# Minibinder variants against a ribosomal protein eL8/eL30/eS12/Gadd45 domain-containing protein

The target was a ribosomal protein eL8/eL30/eS12/Gadd45 domain-containing protein.

Target sequence: MNSNQWMSLLGLANRARKIISGEELTVKEIRSGKAKLVILARDASANTKKKITDKCGSYHVPYKMVENRYLLGQAIGKEARVVAAILDEGFAKKLMTLLD

Starting minibinder sequence: PDFIERFKRLLNELAGVGDLDEIARILREFGRENAEKFEDKIFRRYANRVQAAGDDALNDAMLAIFVLVSNGDYRPDLLEVLKELVAEFMASR

The two are predicted to dock like this:
Amino acid sequence: MNSNQWMSLLGLANRARKIISGEELTVKEIRSGKAKLVILARDASANTKKKITDKCGSYHVPYKMVENRYLLGQAIGKEARVVAAILDEGFAKKLMTLLD
Amino acid sequence: PDFIERFKRLLNELAGVGDLDEIARILREFGRENAEKFEDKIFRRYANRVQAAGDDALNDAMLAIFVLVSNGDYRPDLLEVLKELVAEFMASR
Repeated sequence: MNSNQWMSLLGLANRARKIISGEELTVKEIRSGKAKLVILARDASANTKKKITDKCGSYHVPYKMVENRYLLGQAIGKEARVVAAILDEGFAKKLMTLLD
Repeated sequence: PDFIERFKRLLNELAGVGDLDEIARILREFGRENAEKFEDKIFRRYANRVQAAGDDALNDAMLAIFVLVSNGDYRPDLLEVLKELVAEFMASR
């Protein structure tokens, strides 16, 4: 487990099966209303950042930025991920307090 | 440091409990007895101390209980994850 609390909490949400990752699936769940928080890596491409943040704005889904794709991937047991969505309001709420 | 020791005692107590309703009842009482400690800012300070000490198993269990207690929603899926984390805590001793 890493030393950052947001990574630990995201890992717990993943163990509870409340995380999805990937651009297409994240956009799908933003549109469906199931995404309660989106985590976006600062090193994602400009096109990916614009697409994701535009969708979040349109559907009133909050998002938070984390340093890079490798930290985000590590938190959810993957290699690298530029975007993930939390599908649970309880986890999303606490993650937002850790990523302020 | 008294809260962190009370937390460790809680995990030892939960280790013998298989029934999710009983786990929830124990957690609810612990949350009531320590309500001020479960305010986001205060709890985060304790969790950060545990993380800085490198006690990953305790840290994970504390975060799971934080979500359960501070939200007041003792969901079976997170209670099952907590049971796994308690077992991992006990195995790490």

All structures and binding outcomes described here were predicted computationally rather than measured.

## Helix 5 and the polar contacts

Judged against the starting design, which served as the first baseline, the Leu85Met candidate had a looser predicted hold on the target. Leu85, on binder helix 5, rested against target Leu12. Methionine kept that contact and also reached target Arg15, while binder Ala64 came against Leu12. The added contacts did not explain the decline, though the cost of ordering a more flexible side chain may have contributed.

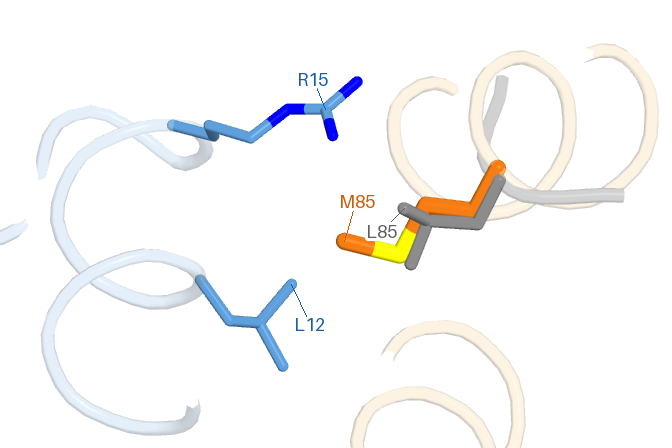
Leu85Met is shown with the old side chain in gray, the new one in orange and target Leu12 and Arg15 in blue. In every panel, a dashed line is a polar contact in that particular model; the text counts only contacts that most of the models share.

With Arg75His and Glu88Phe together, binding was expected to be far poorer. In the baseline, binder loop residue Arg75 formed a salt bridge with target Asp88, and Glu88 on helix 5 paired with target Arg15. The candidate could not be placed reliably on the target. Mostly neutral histidine and nonpolar phenylalanine may have weakened the charge complementarity, but their separate effects were unknown.

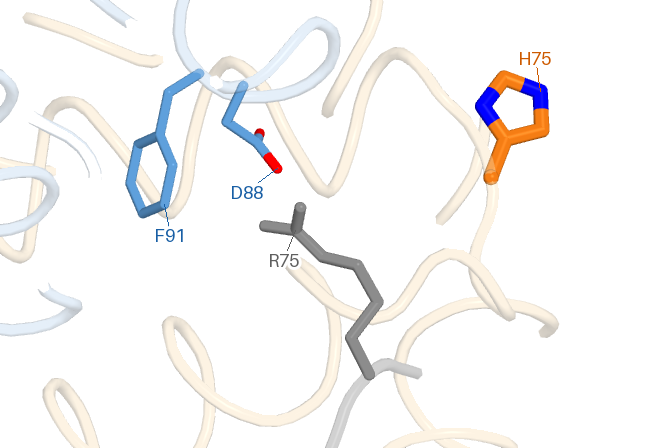
Arg75His is shown near target Asp88 and Phe91, with the candidate superimposed on the baseline pose.

Once Asp40Glu was made, the modelled interaction was severely undermined. Asp40, on binder helix 3, formed a salt bridge with target Lys94, whereas glutamate hydrogen-bonded to target Thr97 instead. Binder Gln51 also lost its packing against target Gln5. Because the charge was unchanged, the result suggested that the extra methylene put the carboxylate out of register with the lysine.

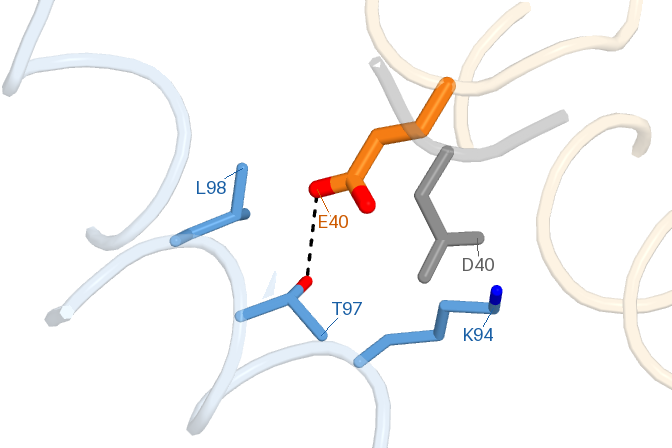
Asp40Glu is shown with target Lys94, Thr97 and Leu98.

For Gln51Thr combined with Val67Ile, the predicted change in binding was a decrease. Gln51, on binder helix 3, hydrogen-bonded to the backbone of target Asn4 and lay against Asn4 and Gln5. The shorter threonine still touched Asn4 but bonded to Gln5. On helix 4, isoleucine exchanged the contact of Val67 with target Phe91 for contacts with Leu9 and Lys94, and binder Ala64 met target Leu12. Either the lost backbone bond or the lost aromatic contact could have been responsible.

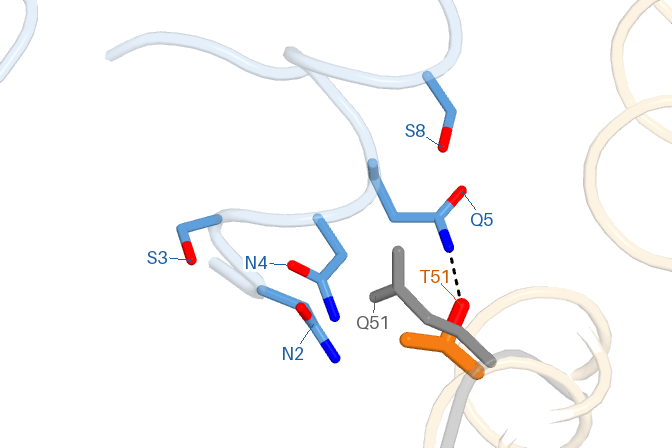
Gln51Thr is shown with target Asn2, Ser3, Asn4, Gln5 and Ser8.

Relative to the baseline, the candidate carrying Asp40Tyr and Glu84Asp had a far looser computed hold. Binder Asp40 had paired with target Lys94, and Glu84, on helix 5, with target Arg15. No dependable arrangement emerged for the new complex. Tyrosine replaced a small acid with a bulky neutral ring, and aspartate shortened the reach toward Arg15, so either mutation might have disrupted charge pairing.

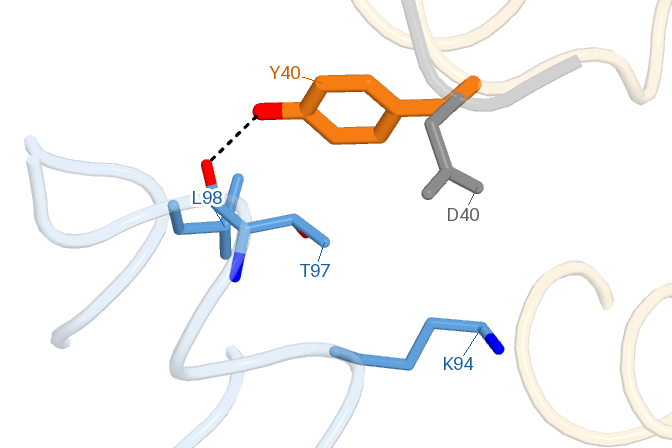
Asp40Tyr is shown with target Lys94, Thr97 and Leu98.

With Asp56Glu, binding was expected to be comparable to that of the baseline. Neither acid at this position on binder helix 4 made a persistent contact with the target, which probably explained why the added length mattered little. The mutation was not retained.

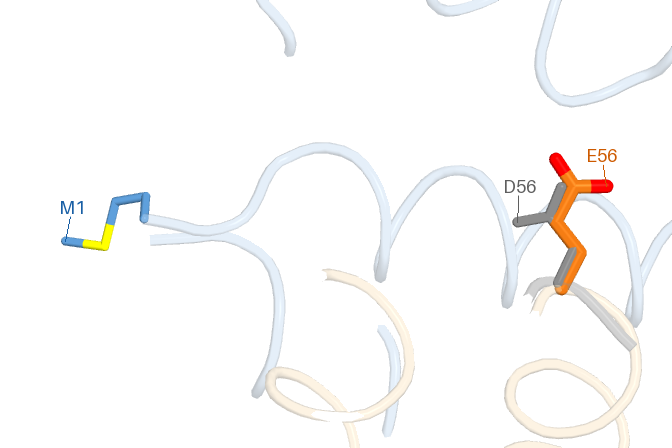
Asp56Glu is shown with target Met1.

Once Asn59Ser and Asp77Thr were introduced, the predicted interaction was greatly weakened. Asn59, on binder helix 4, had hydrogen-bonded to target Gln5, and Asp77, on helix 5, had formed a salt bridge with target Lys18. The candidate's placement was too uncertain to assign contacts. Serine's shorter reach and threonine's lack of charge were both plausible causes. The starting design remained the baseline.

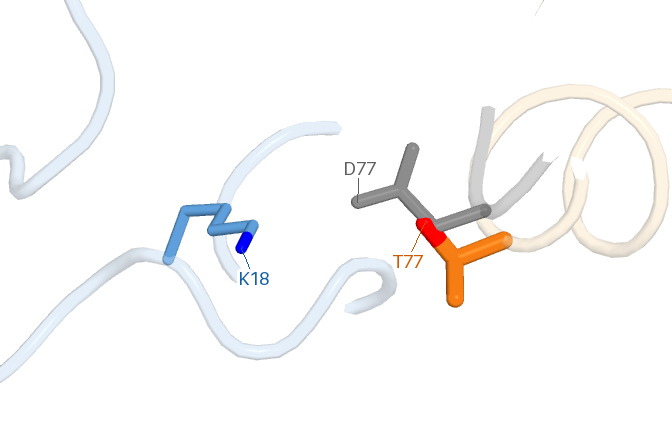
Asp77Thr is shown with target Lys18.

## Helix 4 and the neighbouring helices

For Phe66Trp with Val67Met, the computed change in binding was a large increase. Both sites lay on binder helix 4. Tryptophan rested against target Lys94, as phenylalanine had, while methionine kept valine's contact with target Phe91 and extended to Leu9, Gly90 and Lys94. Binder Gln51 gained a hydrogen bond to target Ser8, and binder Ala64 met target Leu12. The larger side chains may have covered this nonpolar patch and the lysine's aliphatic stem more fully, although neither was tested alone. Both entered the new baseline.

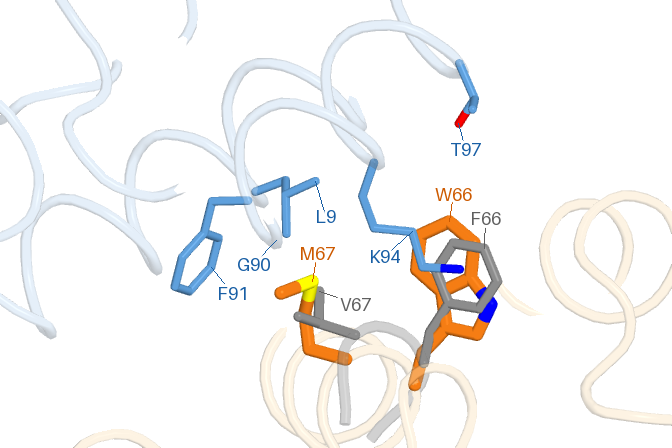
Phe66Trp and Val67Met are shown with target Leu9, Gly90, Phe91, Lys94 and Thr97.

Judged against this baseline, the Gln51Thr candidate had a looser predicted grip. Glutamine had reached from binder helix 3 to lie against target Asn4 and Gln5 and to hydrogen-bond with Ser8 and the Asn4 backbone. Threonine only grazed Gln5, and binder Leu63 lost its contact with that residue. Made alone, the mutation suggested that a longer polar side chain was needed to span this gap.

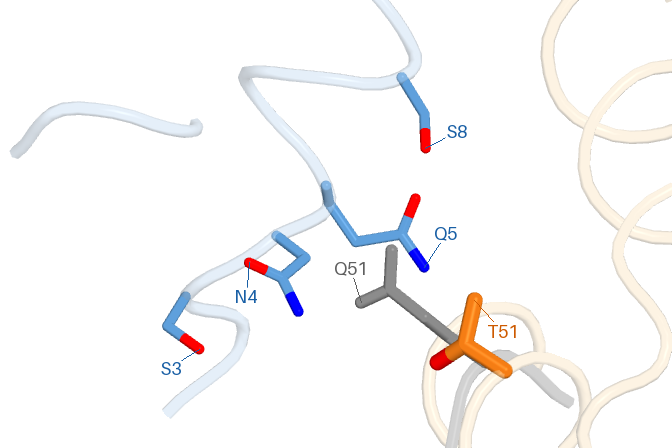
Gln51Thr is shown with target Ser3, Asn4, Gln5 and Ser8.

With Asn48Arg and Glu84Tyr, binding was expected to be much poorer. Asn48, on binder helix 3, had hydrogen-bonded to target Ser3, whereas arginine merely brushed Asn2 and Gln5. On helix 5, tyrosine lay against target Arg15 but could not reproduce the salt bridge of Glu84. Binder Asn59 also lost its bond to target Gln5, and binder Leu63 withdrew from target Gln5 and Leu9. The disturbance thus appeared to spread to helix 4, but could not be traced to one mutation.

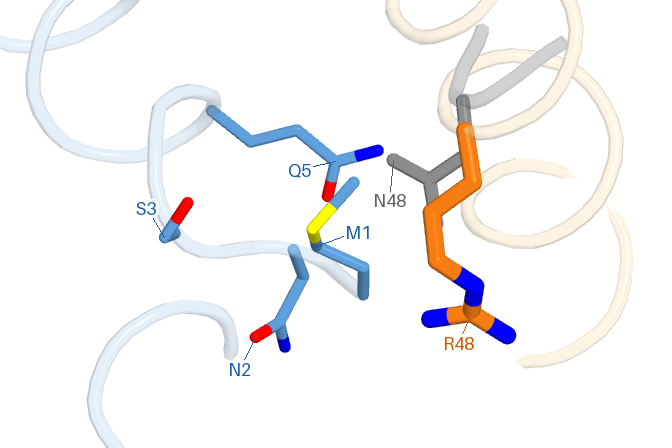
Asn48Arg is shown with target Met1, Asn2, Ser3 and Gln5.

Once Val81Asp was made, the modelled interaction was undermined. Val81, on binder helix 5, had nestled against target Arg15 and Ala16, while aspartate made only glancing contact with Ala16 and Arg17. Binder Asp60 replaced Ala64 against target Leu12, binder Gln51 lost its bond to the target Asn4 backbone, and binder Met67 left target Leu9. Despite the nearby arginines, a carboxylate was probably ill suited to the nonpolar surface at Ala16.

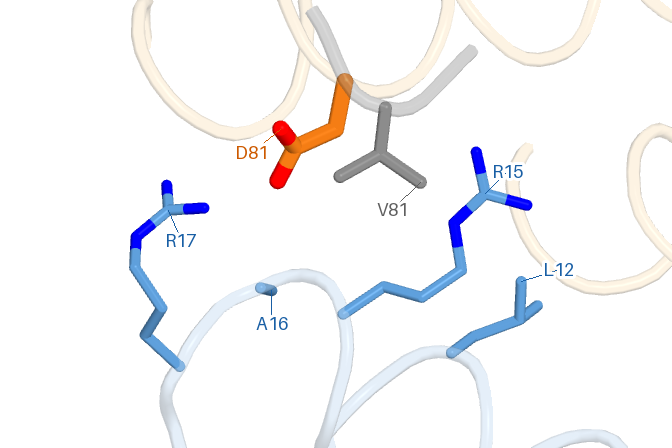
Val81Asp is shown with target Leu12, Arg15, Ala16 and Arg17.

For Val81Met with Glu88Gly, essentially no change in binding was predicted. On binder helix 5, methionine traded valine's packing for light contact with target Leu12, Ala16 and Phe91, and glycine abolished the salt bridge from Glu88 to target Arg15. Elsewhere, binder Asp40 and Gln51 gained hydrogen bonds to target Thr97 and Ser3, respectively, while binder Ala64 and Met67 parted from target Leu12 and Leu9. The Glu88 bridge was perhaps dispensable, or its loss was offset. Neither mutation was kept.

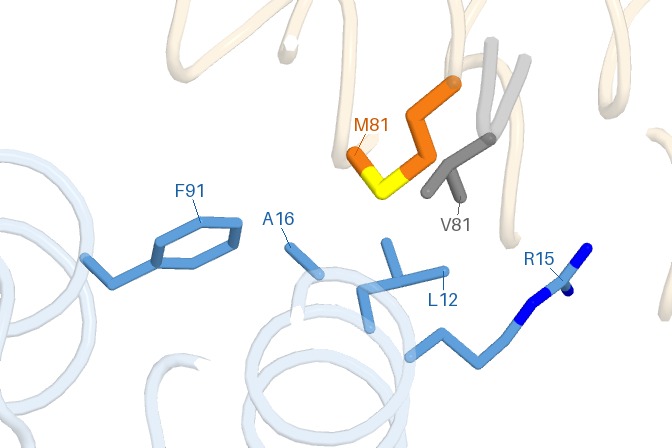
Val81Met is shown with target Leu12, Arg15, Ala16 and Phe91.

## The nonpolar face of helix 4

Compared with the baseline, the candidate carrying Asp56Lys and Met67Val had a firmer predicted hold. Binder position 56 made no lasting target contact with either charge. The restored Val67 still met target Gly90, Phe91 and Lys94 but fell short of Leu9. Binder Asp40 gained packing and a hydrogen bond with target Thr97, and binder Gln51 switched a bond from target Ser8 to Gln5. Binder Ala64 left target Leu12, and binder Ser70 lost its bond to target Lys94. These mixed changes did not clearly explain the gain. Both mutations were carried forward alongside Trp66.

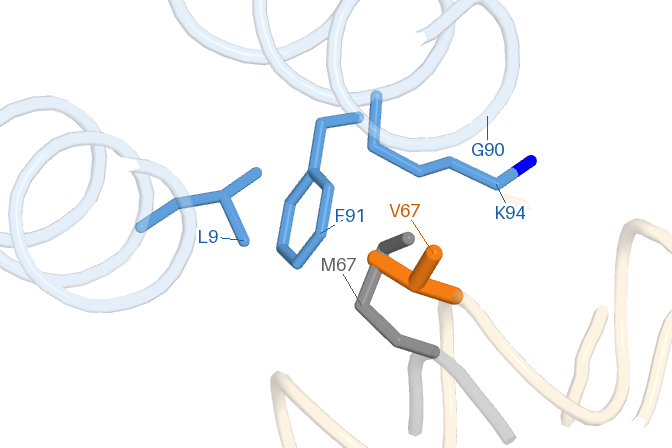
Met67Val is shown with target Leu9, Gly90, Phe91 and Lys94.

With Leu63Tyr, binding was expected to be far poorer. Leu63, on binder helix 4, fitted against target Gln5, Ser8 and Leu9. Tyrosine added a hydrogen bond to Gln5 but lost Leu9, and the surrounding bonds rearranged. Target Gln5 exchanged binder Gln51 and the Ala47 backbone for Asn48 and the Arg44 backbone, binder Asn59 bonded to target Ser8, and binder Asp40 lost its bond to target Thr97. The new polar contacts apparently could not replace leucine's aliphatic fit.

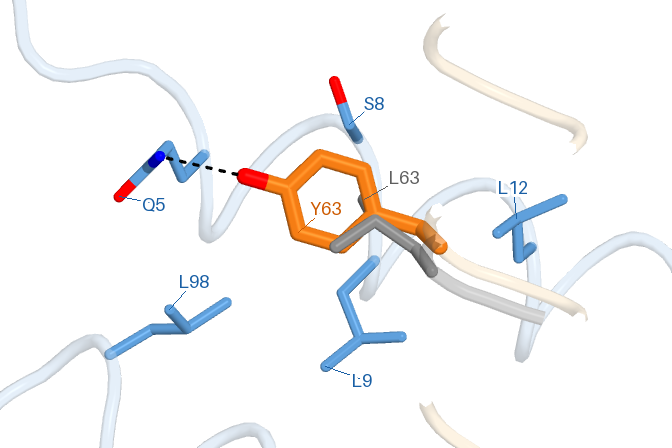
Leu63Tyr is shown with target Gln5, Ser8, Leu9, Leu12 and Leu98.

Once Ala64Phe was made, the computed interaction was strengthened. Ala64, on binder helix 4, had scarcely reached target Leu12, whereas the phenyl ring lay against Leu12, Ala16 and Phe91. Binder Val67 and Asn71 gained contacts with target Leu9 and Gly90, respectively, although binder Leu78 left Phe91. The ring probably filled hydrophobic space that alanine had left open. This candidate became the baseline.

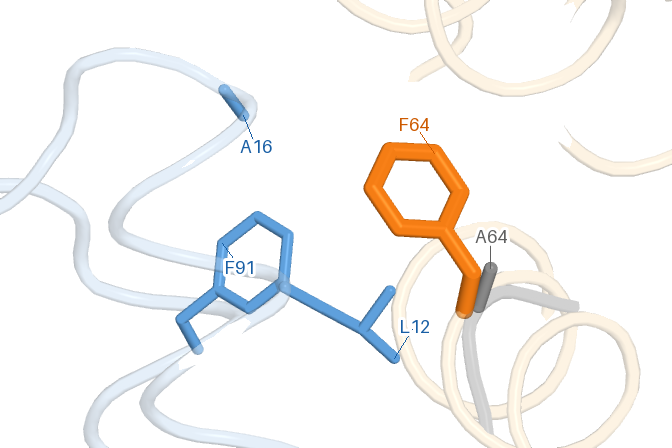
Ala64Phe is shown with target Leu12, Ala16 and Phe91.

For Leu63His with Phe64Leu, the predicted change in binding was a decrease. Binder Leu63 had contacted target Gln5, Ser8, Leu9 and Leu12, but histidine offered only a hydrogen bond to Gln5. Leucine at binder position 64 kept target Phe91 and lost Leu12 and Ala16. Binder Ser70 regained its bond to target Lys94, but target Thr97 lost its bond to binder Asp40 and its packing with Arg44, and binder Val67 left target Leu9. Reduced nonpolar coverage at either site was a likely cause, and the baseline was unchanged.

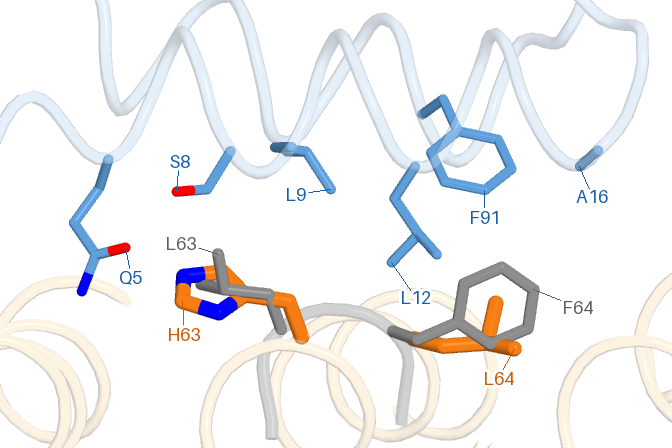
Leu63His and Phe64Leu are shown with target Gln5, Ser8, Leu9, Leu12, Ala16 and Phe91.

## The whole interface

The best design overall carried Asp56Lys, Ala64Phe and Phe66Trp. It was predicted to bind far better than the starting design, and its interface was modelled with confidence.

Final minibinder sequence: PDFIERFKRLLNELAGVGDLDEIARILREFGRENAEKFEDKIFRRYANRVQAAGDKALNDAMLFIWVLVSNGDYRPDLLEVLKELVAEFMASR

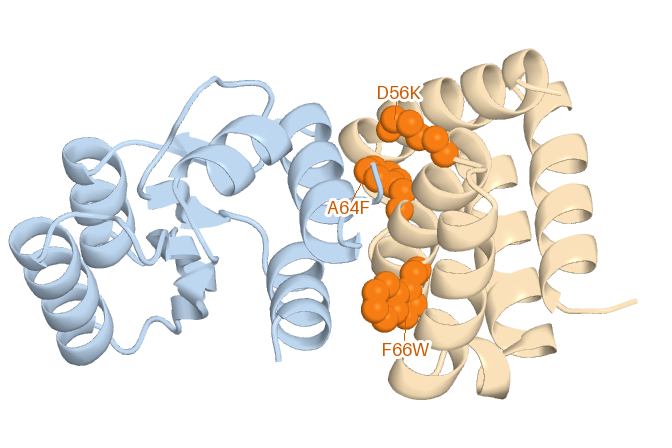
The final complex is shown with the target in pale blue, the binder in pale orange and the side chains that differ from the start as orange spheres.

The predictions favored a hydrophobic face on binder helix 4 covering target Leu9, Leu12, Ala16 and Phe91. This comprised leucine at 63, phenylalanine at 64 and a nonpolar residue at 67, where valine sufficed, supported by Val81 and Leu85 on helix 5. Binder Trp66 lay against target Lys94 and Leu98, although its contribution, like that of binder Lys56, was never isolated.

Around this core, the predictions favored polar side chains of matching length and charge. Binder Asp40 paired with target Lys94, binder Arg44 bonded to the target Thr97 backbone, and binder Gln51 and Asn59 bonded to target Gln5. Binder Arg75, Asp77 and Glu84 complemented target Asp88, Lys18 and Arg15, respectively, though the evidence for keeping them came only from paired mutations. Binder Glu88 appeared less essential.

The changes to avoid in the binder, according to the predictions, were lengthening Asp40, shortening Gln51 to threonine, placing a polar ring at 63, putting an acid at 81 and exchanging Leu85 for methionine.